The target is a DUF4376 domain-containing protein from Deefgea.

Target sequence: MDYFFYDLSTGEVTQVGQTSPEVFEVMVYAGRQKVAGVAKVGQRYIDGVLVDVVPVVTREHIAAKIADTRWQYETGGTIWQGKPVNTERDAVALLKMAVDDGRSSGIWPPEWKLDDGVFYPLSAGDYESLRVAVRVHIQAAFAWEATELQRLASVADADLSHFTMAQFGAVL

Starting minibinder sequence: QIQFFDSLEDMLAFHREQRRQFVAEQGLSEEQQAALAEQLDYMERRIRQYLAQNGNDFNEAAQRVFRALFRRALRTFEKQHLGQ

The predicted pose of the binder on its target:
């Protein structure tokens, strides 16, 4: 059977699920009330009626979504010479260290493990080219974020609920 | 461990089903589902761009790249939204 619990003080639906009638009968949570039926977390149960709550959309909330999306693009990997590259910040730091050490010592790692799990024999020129590809990828992610924040700044408060982020990589 | 598909459509269908199962298993919120969908839609655009730039050749080398992209996208999502 379908069930939900709502918070007695706010009416907010905090838990939904399916269970047996026997388990449902004994379920108890302080400050909450059980109801047999279908609901979604985030609805409110007011006077026996489920109502949808429209979240208040703020510039700060949209800007946070833009930053989160930029992080996902930034760390989500890229392609270099037809090979997948890990662009997580720790992976980028290791590549930077290898390139810096190679430049100063003349000793380059004989192989580099890319994001397909394969070790590739890379030249000094390959390491330099790979570092450039990673930098360009990260710069593109932050350029996208900056453009989206400029678009957001031009949107009137009354129109914030209609703001949609541009797709990253539409110009790739 | 290595799975190769006969077509791009088969590969995308497999990953869409994996996404559906992941959403159900984790109990993702609407906002989390939207973030995951956007990340995976971006990967699909990258995959189609890669194929267009490489003669639309859906070979094993291409599929190794695509598997890495999907894995990376999911891992980034897990770290950001699930604390993993």
């Amino acid at each position: 059977m379908d069930y939900f619990f709502y918070d007695l003080s706010t009416g907010e639906v905090t838990q939904v699920g399916q269970t047996s009638p026997e388990v449902f009968e004994v379920m108890v949570y302080a400050g909450r009330q059980k109801v047999a039926g279908v609901a979604k977390v985030g609805q409110r149960y007011i006077d026996g009626v489920l109502v949808d709550v429209v979240p208040v959309v703020t510039r700060e909330h949209i800007a946070a979504k833009i930053a989160d999306t930029r992080w996902q693009y930034e760390t989500g990997g890229t392609i270099w010479q037809g090979k997948p590259v890990n662009t997580e910040r720790d992976a980028v730091a290791l590549l930077k260290m290898a390139v810096d050490d190679g430049r100063s010592s003349g000793i380059w790692p004989p192989e580099w493990k890319l994001d397909d799990g394969v070790f590739y024999p890379l030249s000094a020129g390959d390491y330099e080219s790979l570092r450039v590809a990673v930098r360009v990828h990260i710069q593109a992610a932050f350029a996208w974020e900056a453009t989206e924040l400029q678009r957001l700044a031009s949107v009137a408060d009354a129109d914030l609920s209609h703001f949609t982020m541009a797709q990253f990589g539409a110009v790739l | 461990q290595i799975q190769f598909f006969d077509s791009l459509e088969d590969m995308l269908a497999f990953h869409r089903e994996q996404r559906r199962q992941f959403v159900a298993e984790q109990g993702l919120s609407e906002e989390q589902q939207a973030a995951l969908a956007e990340q995976l839609d971006y990967m699909e655009r990258r995959i189609r761009q890669y194929l267009a730039q490489n003669g639309n050749d859906f070979n094993e080398a291409a599929q190794r790249v695509f598997r890495a992209l999907f894995r990376r996208a999911l891992r980034t999502f897990e770290k950001q939204h699930l604390g993993q």

All structures here are predicted, and every change in binding is computed from those structures rather than measured.

## Round 1

What does Ala24Glu + Ser29Thr do to the binder?

Prediction: Affinity is essentially unchanged, and the starting sequence remains the working design. Position 24, in the binder's first helix, makes no lasting target contact as either residue. In the following loop, Thr29 reaches the target's Val41, which serine did not, but this brings no evident benefit.

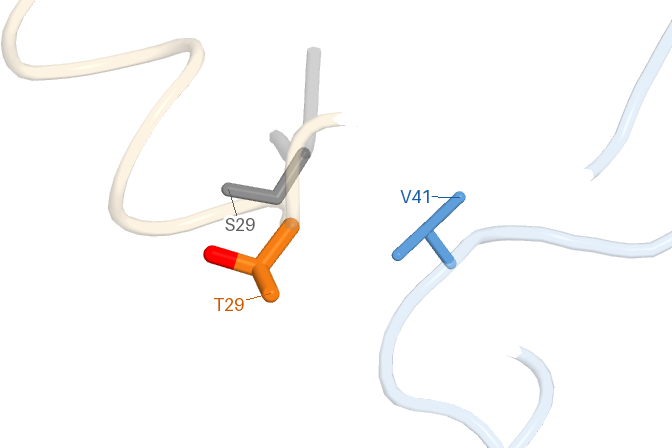
Ser29Thr near target Val41, with the old side chain gray, the new one orange and target residues blue. These views use one predicted model apiece and draw its polar contacts as dashes; the text goes by what most predictions agree on, which may be fewer bonds.

## Round 2

How does Gln39Ser + Arg72Tyr fare?

Prediction: It scores far below the working design, with no reliable binding pose. Binder Gln39, in helix 2, hydrogen-bonds to the backbone of target Gln72. Binder Arg72, in helix 3, lies against the target's Gly76, Asn86 and Glu88 and forms salt bridges with Glu88 and Asp115. Serine has less reach and tyrosine lacks the positive charge, so either could be responsible.

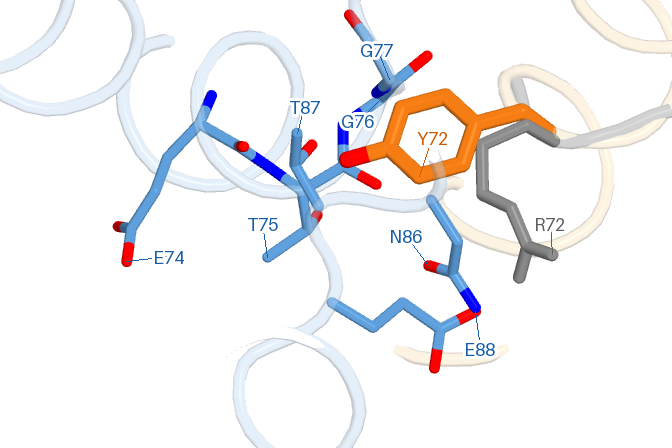
Arg72Tyr, overlaid on the earlier pose, near target Gly76, Asn86 and Glu88.

## Round 3

What follows from Glu38Pro + Leu69Ala?

Prediction: The pair is expected to reduce affinity sharply. In helix 2, Glu38 hydrogen-bonds to target Tyr73, which proline only grazes. In helix 3, Leu69 rests on target Ile79, whereas alanine merely brushes Gly76. Binder Gln39 picks up contact with Tyr73, apparently too little to offset the lost packing and hydrogen bond, or any strain proline puts on the helix.

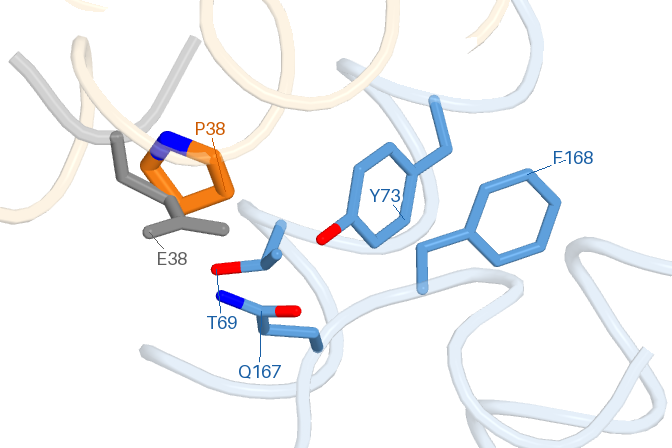
Glu38Pro beside target Thr69, Tyr73, Gln167 and Phe168.

## Round 4

What is the effect of Arg72Glu + Arg75Ile + Gln80Glu, all in helix 3?

Prediction: Computed affinity falls steeply, and the binder cannot be placed with confidence. Binder Arg72 pairs with the target's Glu88 and Asp115, Arg75 grazes Glu88, and Gln80 hydrogen-bonds to the target's Asp68 and Gln72. The mutations remove two positive charges and put glutamates near acidic residues, making repulsion a likely explanation.

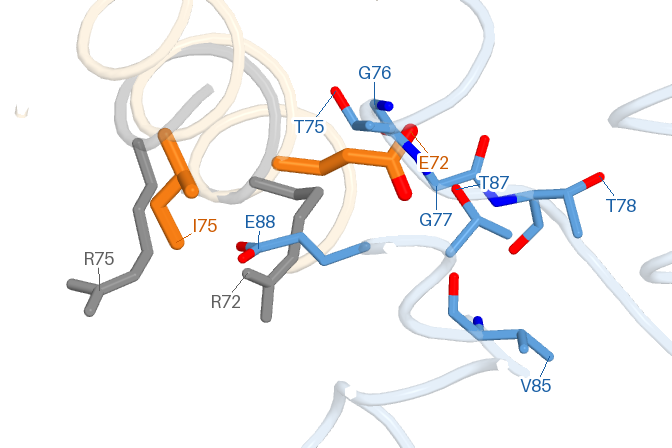
Arg72Glu + Arg75Ile, overlaid on the earlier pose, near target Gly76, Thr87 and Glu88.

## Round 5

Where does Tyr42Leu + Gln80His leave the design?

Prediction: It scores about level with the working design and is not kept. In helix 2, Leu42 retains tyrosine's contact with target Tyr73 but loses Phe168. His80 stays against the target's Trp71 and Gln72 without glutamine's hydrogen bonds, suggesting these are dispensable. The pose also shifts, trading contacts: binder Arg46 gains a hydrogen bond to target Gly76, while binder Glu31 loses one to His61.

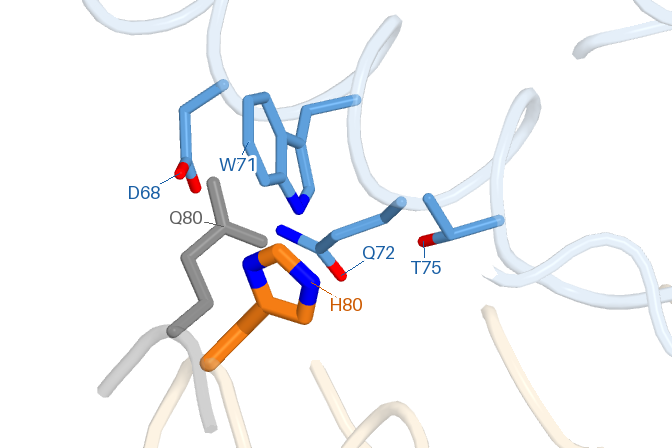
Gln80His beside target Asp68, Trp71, Gln72 and Thr75.

## Round 6

What happens with Arg45His + Leu69His?

Prediction: A large drop in affinity is expected, and no dependable pose emerges. In helix 2, Arg45 lies along target Gln167 and hydrogen-bonds to the backbone of Phe168. Histidine may be too short to do the same, and its polar ring may be a poor substitute for Leu69 against the target's greasy Ile79.

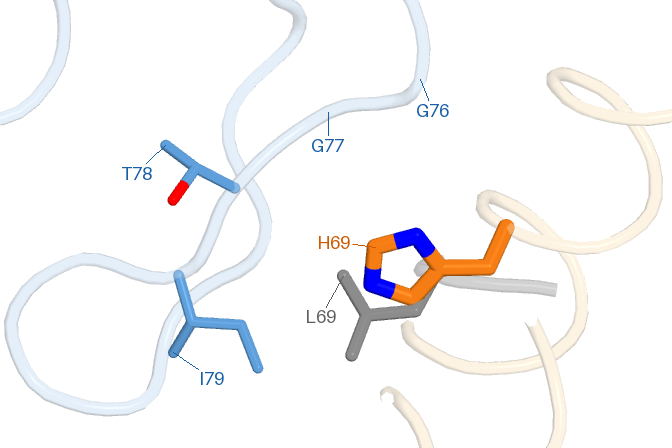
Leu69His beside target Gly76, Gly77, Thr78 and Ile79.

## Round 7

How does Arg45Met + Arg46Gln + Leu69Arg compare?

Prediction: It scores below the working design. Met45 touches target Gly169 but gives up arginine's hydrogen bond to Phe168, and Gln46 loses the one to Thr78. Arg69 lies across the target's Gly77, Thr78 and Ile79 and hydrogen-bonds to the Gly77 backbone. These new contacts seem not to repay the losses along helix 2.

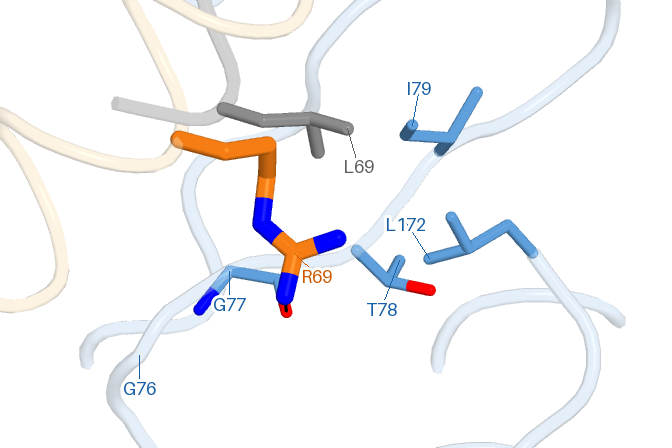
Leu69Arg beside target Gly77, Thr78 and Ile79.

## Round 8

What comes of Gln39Met + Arg72Lys?

Prediction: Modelled affinity falls a long way, leaving the pose uncertain. Methionine cannot reproduce Gln39's hydrogen bond to the backbone of target Gln72. Lysine keeps the positive charge but lacks arginine's broad guanidinium group, which may be needed to span the target's Glu88 and Asp115. The two effects cannot be separated here.

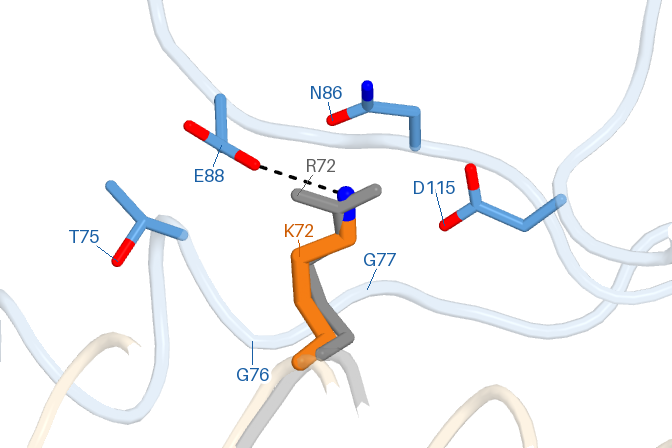
Arg72Lys beside target Gly76, Asn86, Glu88 and Asp115.

## Round 9

How does the binder respond to Glu31Asp + Ala68Ile + Phe77Lys?

Prediction: The variant scores well below the working design and has no trustworthy pose. Glu31, in helix 2, bonds to the target's His61 and Lys65, and aspartate may fall short of them. In helix 3, Ala68 sits against target Pro84, where isoleucine could be too bulky. Phe77 hardly meets target Gln72, so any cost there might lie in the binder's own fold.

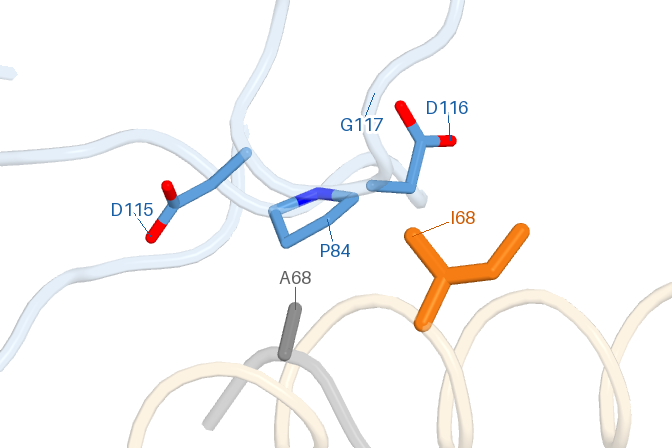
Ala68Ile, overlaid on the earlier pose, near target Pro84, Asp115 and Asp116.

## Round 10

What does Ala24Glu + Val65Ile + Gln80Leu change?

Prediction: The trio is expected to enhance affinity and becomes the working design. In helix 3, Val65 touched the target's Ile79 and Pro84; the larger Ile65 touches Ile79 and Gly82. Leu80 gives up glutamine's hydrogen bonds but still nestles against the target's Asp68, Trp71 and Gln72. Elsewhere, binder Leu69 gains contact with Gly77 and Lys79 with Trp71, while Glu31 loses its hydrogen bond to His61.

Glu24 remains away from the target, so better hydrophobic packing at 65 or 80 is the likelier cause, though neither is tested alone.

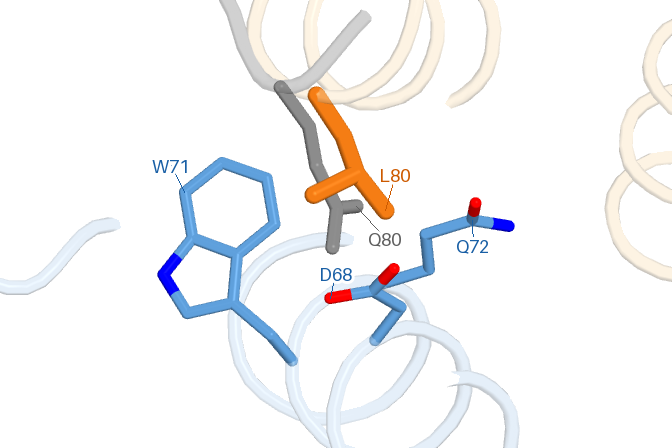
Gln80Leu beside target Asp68, Trp71 and Gln72.

## Round 11

What results from Met43Pro + Thr76Gly?

Prediction: Computed affinity rises, and both mutations join the working design. Position 43, in helix 2, has no stable target contact before or after. In helix 3, Thr76 pressed on the target's Trp71 and Gln72 and hydrogen-bonded to Thr75, whereas glycine makes only glancing contact. Binder Arg46 now meets target Ile79 and Ile65 extends to Lys83 and Pro84, though Leu69 leaves Ile79.

The contacts do not readily explain the gain. Proline and glycine usually destabilize helices, but here they may let the binder settle differently.

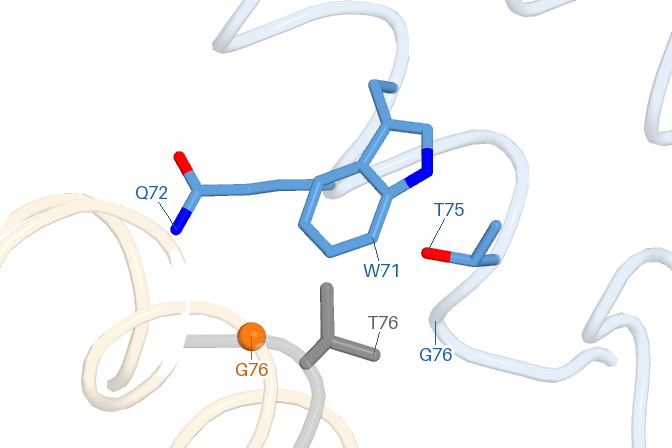
Thr76Gly beside target Trp71, Gln72, Thr75 and Gly76.

## Round 12

How does Leu69Pro + Arg71Thr + Arg72Glu perform?

Prediction: Affinity is expected to fall greatly, and the model finds no convincing pose. In the working design, Leu69 covers target Gly77, Arg71 forms a salt bridge and a backbone hydrogen bond with Asp115, and Arg72 pairs with Glu88 and Asp115. The mutations probably leave this acidic patch facing a like charge, and proline may distort helix 3.

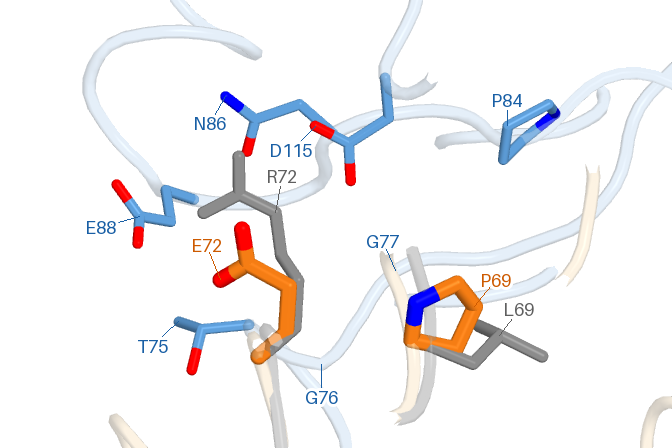
Arg72Glu + Leu69Pro, overlaid on the earlier pose, near target Gly77, Glu88 and Asp115.

## Round 13

What difference does Tyr42Leu + Leu69Ile make?

Prediction: The pair is expected to reduce affinity. Leu42 keeps contact with the target's Tyr73 and Phe168, but Ile69 slips off Gly77 and only skims Gly76. Binder Arg46 trades packing on Ile79 for a hydrogen bond to Gly77, Ile65 loses Pro84, and Leu80 loses Trp71. Since Tyr42Leu was tolerated in round 5, isoleucine's different branching is the stronger suspect, although the background has changed.

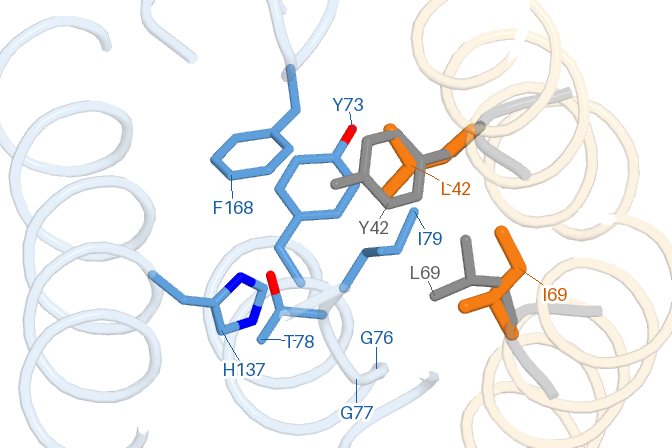
Tyr42Leu + Leu69Ile near target Tyr73, Gly76, Gly77 and Phe168.

## Round 14

What happens with Glu38Asn + Ala68Arg + Lys79Arg?

Prediction: It scores far below the working design, and its placement is unreliable. Glu38 by now scarcely reaches target Tyr73. Binder Lys79 lies on Trp71 and pairs with Glu88, a charge pairing that arginine could in principle preserve. Ala68 fits against the target's Pro84 and Asp115, so crowding by arginine there is a plausible cause.

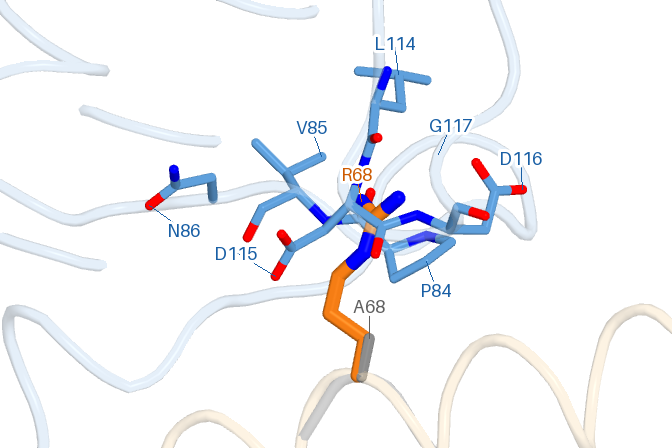
Ala68Arg, overlaid on the earlier pose, near target Pro84, Asn86 and Asp115.

## Round 15

How does Ala68Thr + Arg75Lys fare?

Prediction: Modelled affinity falls. Thr68 keeps alanine's contacts with the target's Pro84 and Asp115. Lys75 forms a salt bridge with Glu88, where Arg75 had no lasting contact, but binder Lys79 loses its own bridge to that residue. The exchange may bring no net benefit, while threonine may fit less comfortably than alanine.

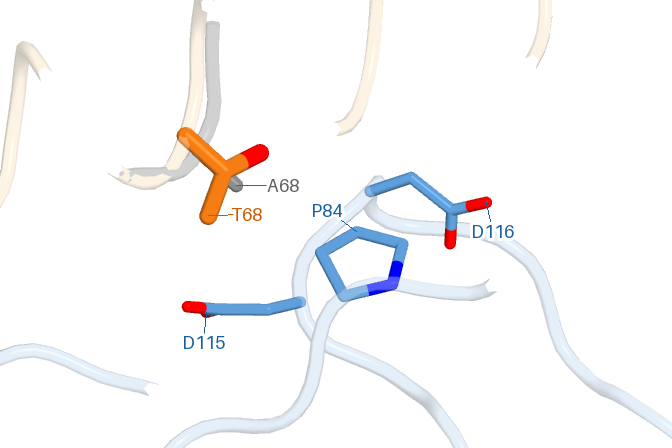
Ala68Thr beside target Pro84, Asp115 and Asp116.

## Round 16

What is the effect of Ile65Thr + Leu69Asn?

Prediction: Expected affinity drops heavily, with no credible pose. Binder Ile65 covers the target's Ile79, Gly82, Lys83 and Pro84, and Leu69 rests on Gly77. Making both residues polar probably weakens the hydrophobic face that helix 3 presents to this surface.

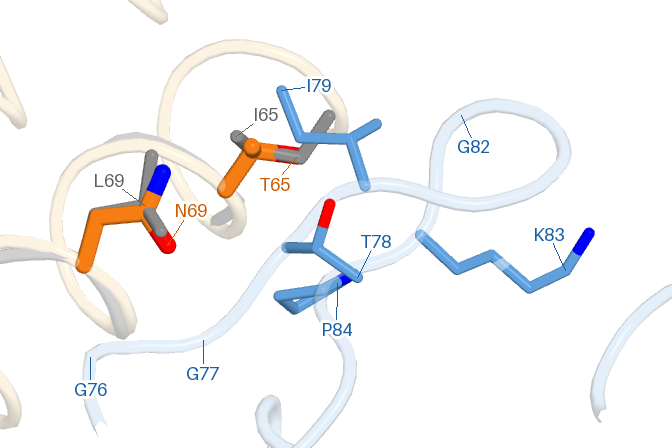
Ile65Thr + Leu69Asn, overlaid on the earlier pose, near target Gly77, Ile79 and Pro84.

## Round 17

Where does Leu69Ile + Arg71Ile + Arg72Gln leave the design?

Prediction: It ends up far below the working design, without a well-defined pose. Neither replacement for the arginines can form their salt bridges with the target's Asp115 and Glu88. Ile69 may also cover target Gly77 poorly, as it does in round 13.

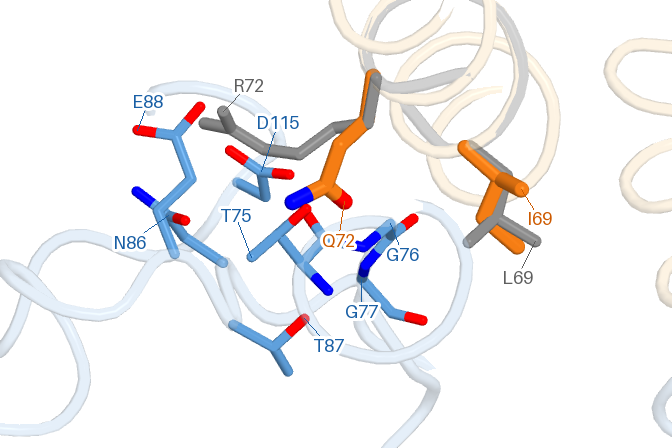
Arg72Gln + Leu69Ile, overlaid on the earlier pose, near target Gly77, Glu88 and Asp115.

## What the predictions favor

The best design comes from round 11 and carries Ala24Glu + Met43Pro + Val65Ile + Thr76Gly + Gln80Leu. Its predicted affinity is far above the starting design's, and its interface is modelled with confidence.

Final sequence: QIQFFDSLEDMLAFHREQRRQFVEEQGLSEEQQAALAEQLDYPERRIRQYLAQNGNDFNEAAQRIFRALFRRALRGFEKLHLGQ

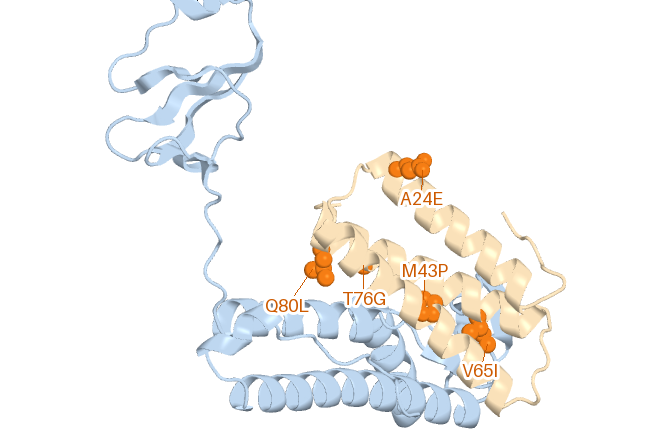
The final complex, with the target pale blue, the binder pale orange and the side chains that differ from the start as orange spheres.

The predictions favor positive charge on helix 3 facing the target's Glu88 and Asp115, supplied by Arg71, Arg72 and Lys79. Every variant replacing Arg72, even with lysine, scores far lower, though each carries other mutations too.

The same helix does best with hydrophobic side chains of particular shapes: Ile65 over the target's Ile79 and Pro84, Leu69 on Gly77, Leu80 against Trp71, and a small Ala68 beside Pro84. Gly76 and Pro43 in the binder are favored as a pair, for unclear reasons.

On helix 2, the favored design keeps Gln39 hydrogen-bonded to target Gln72, Tyr42 against Tyr73 and Phe168, long arginines at 45 and 46 reaching the Phe168 backbone and Ile79, and Tyr50 against Ile79.

The modelled results argue against acidic or neutral replacements facing the acidic patch, extra bulk at binder position 68, a polar residue at 65, and giving up leucine at 69.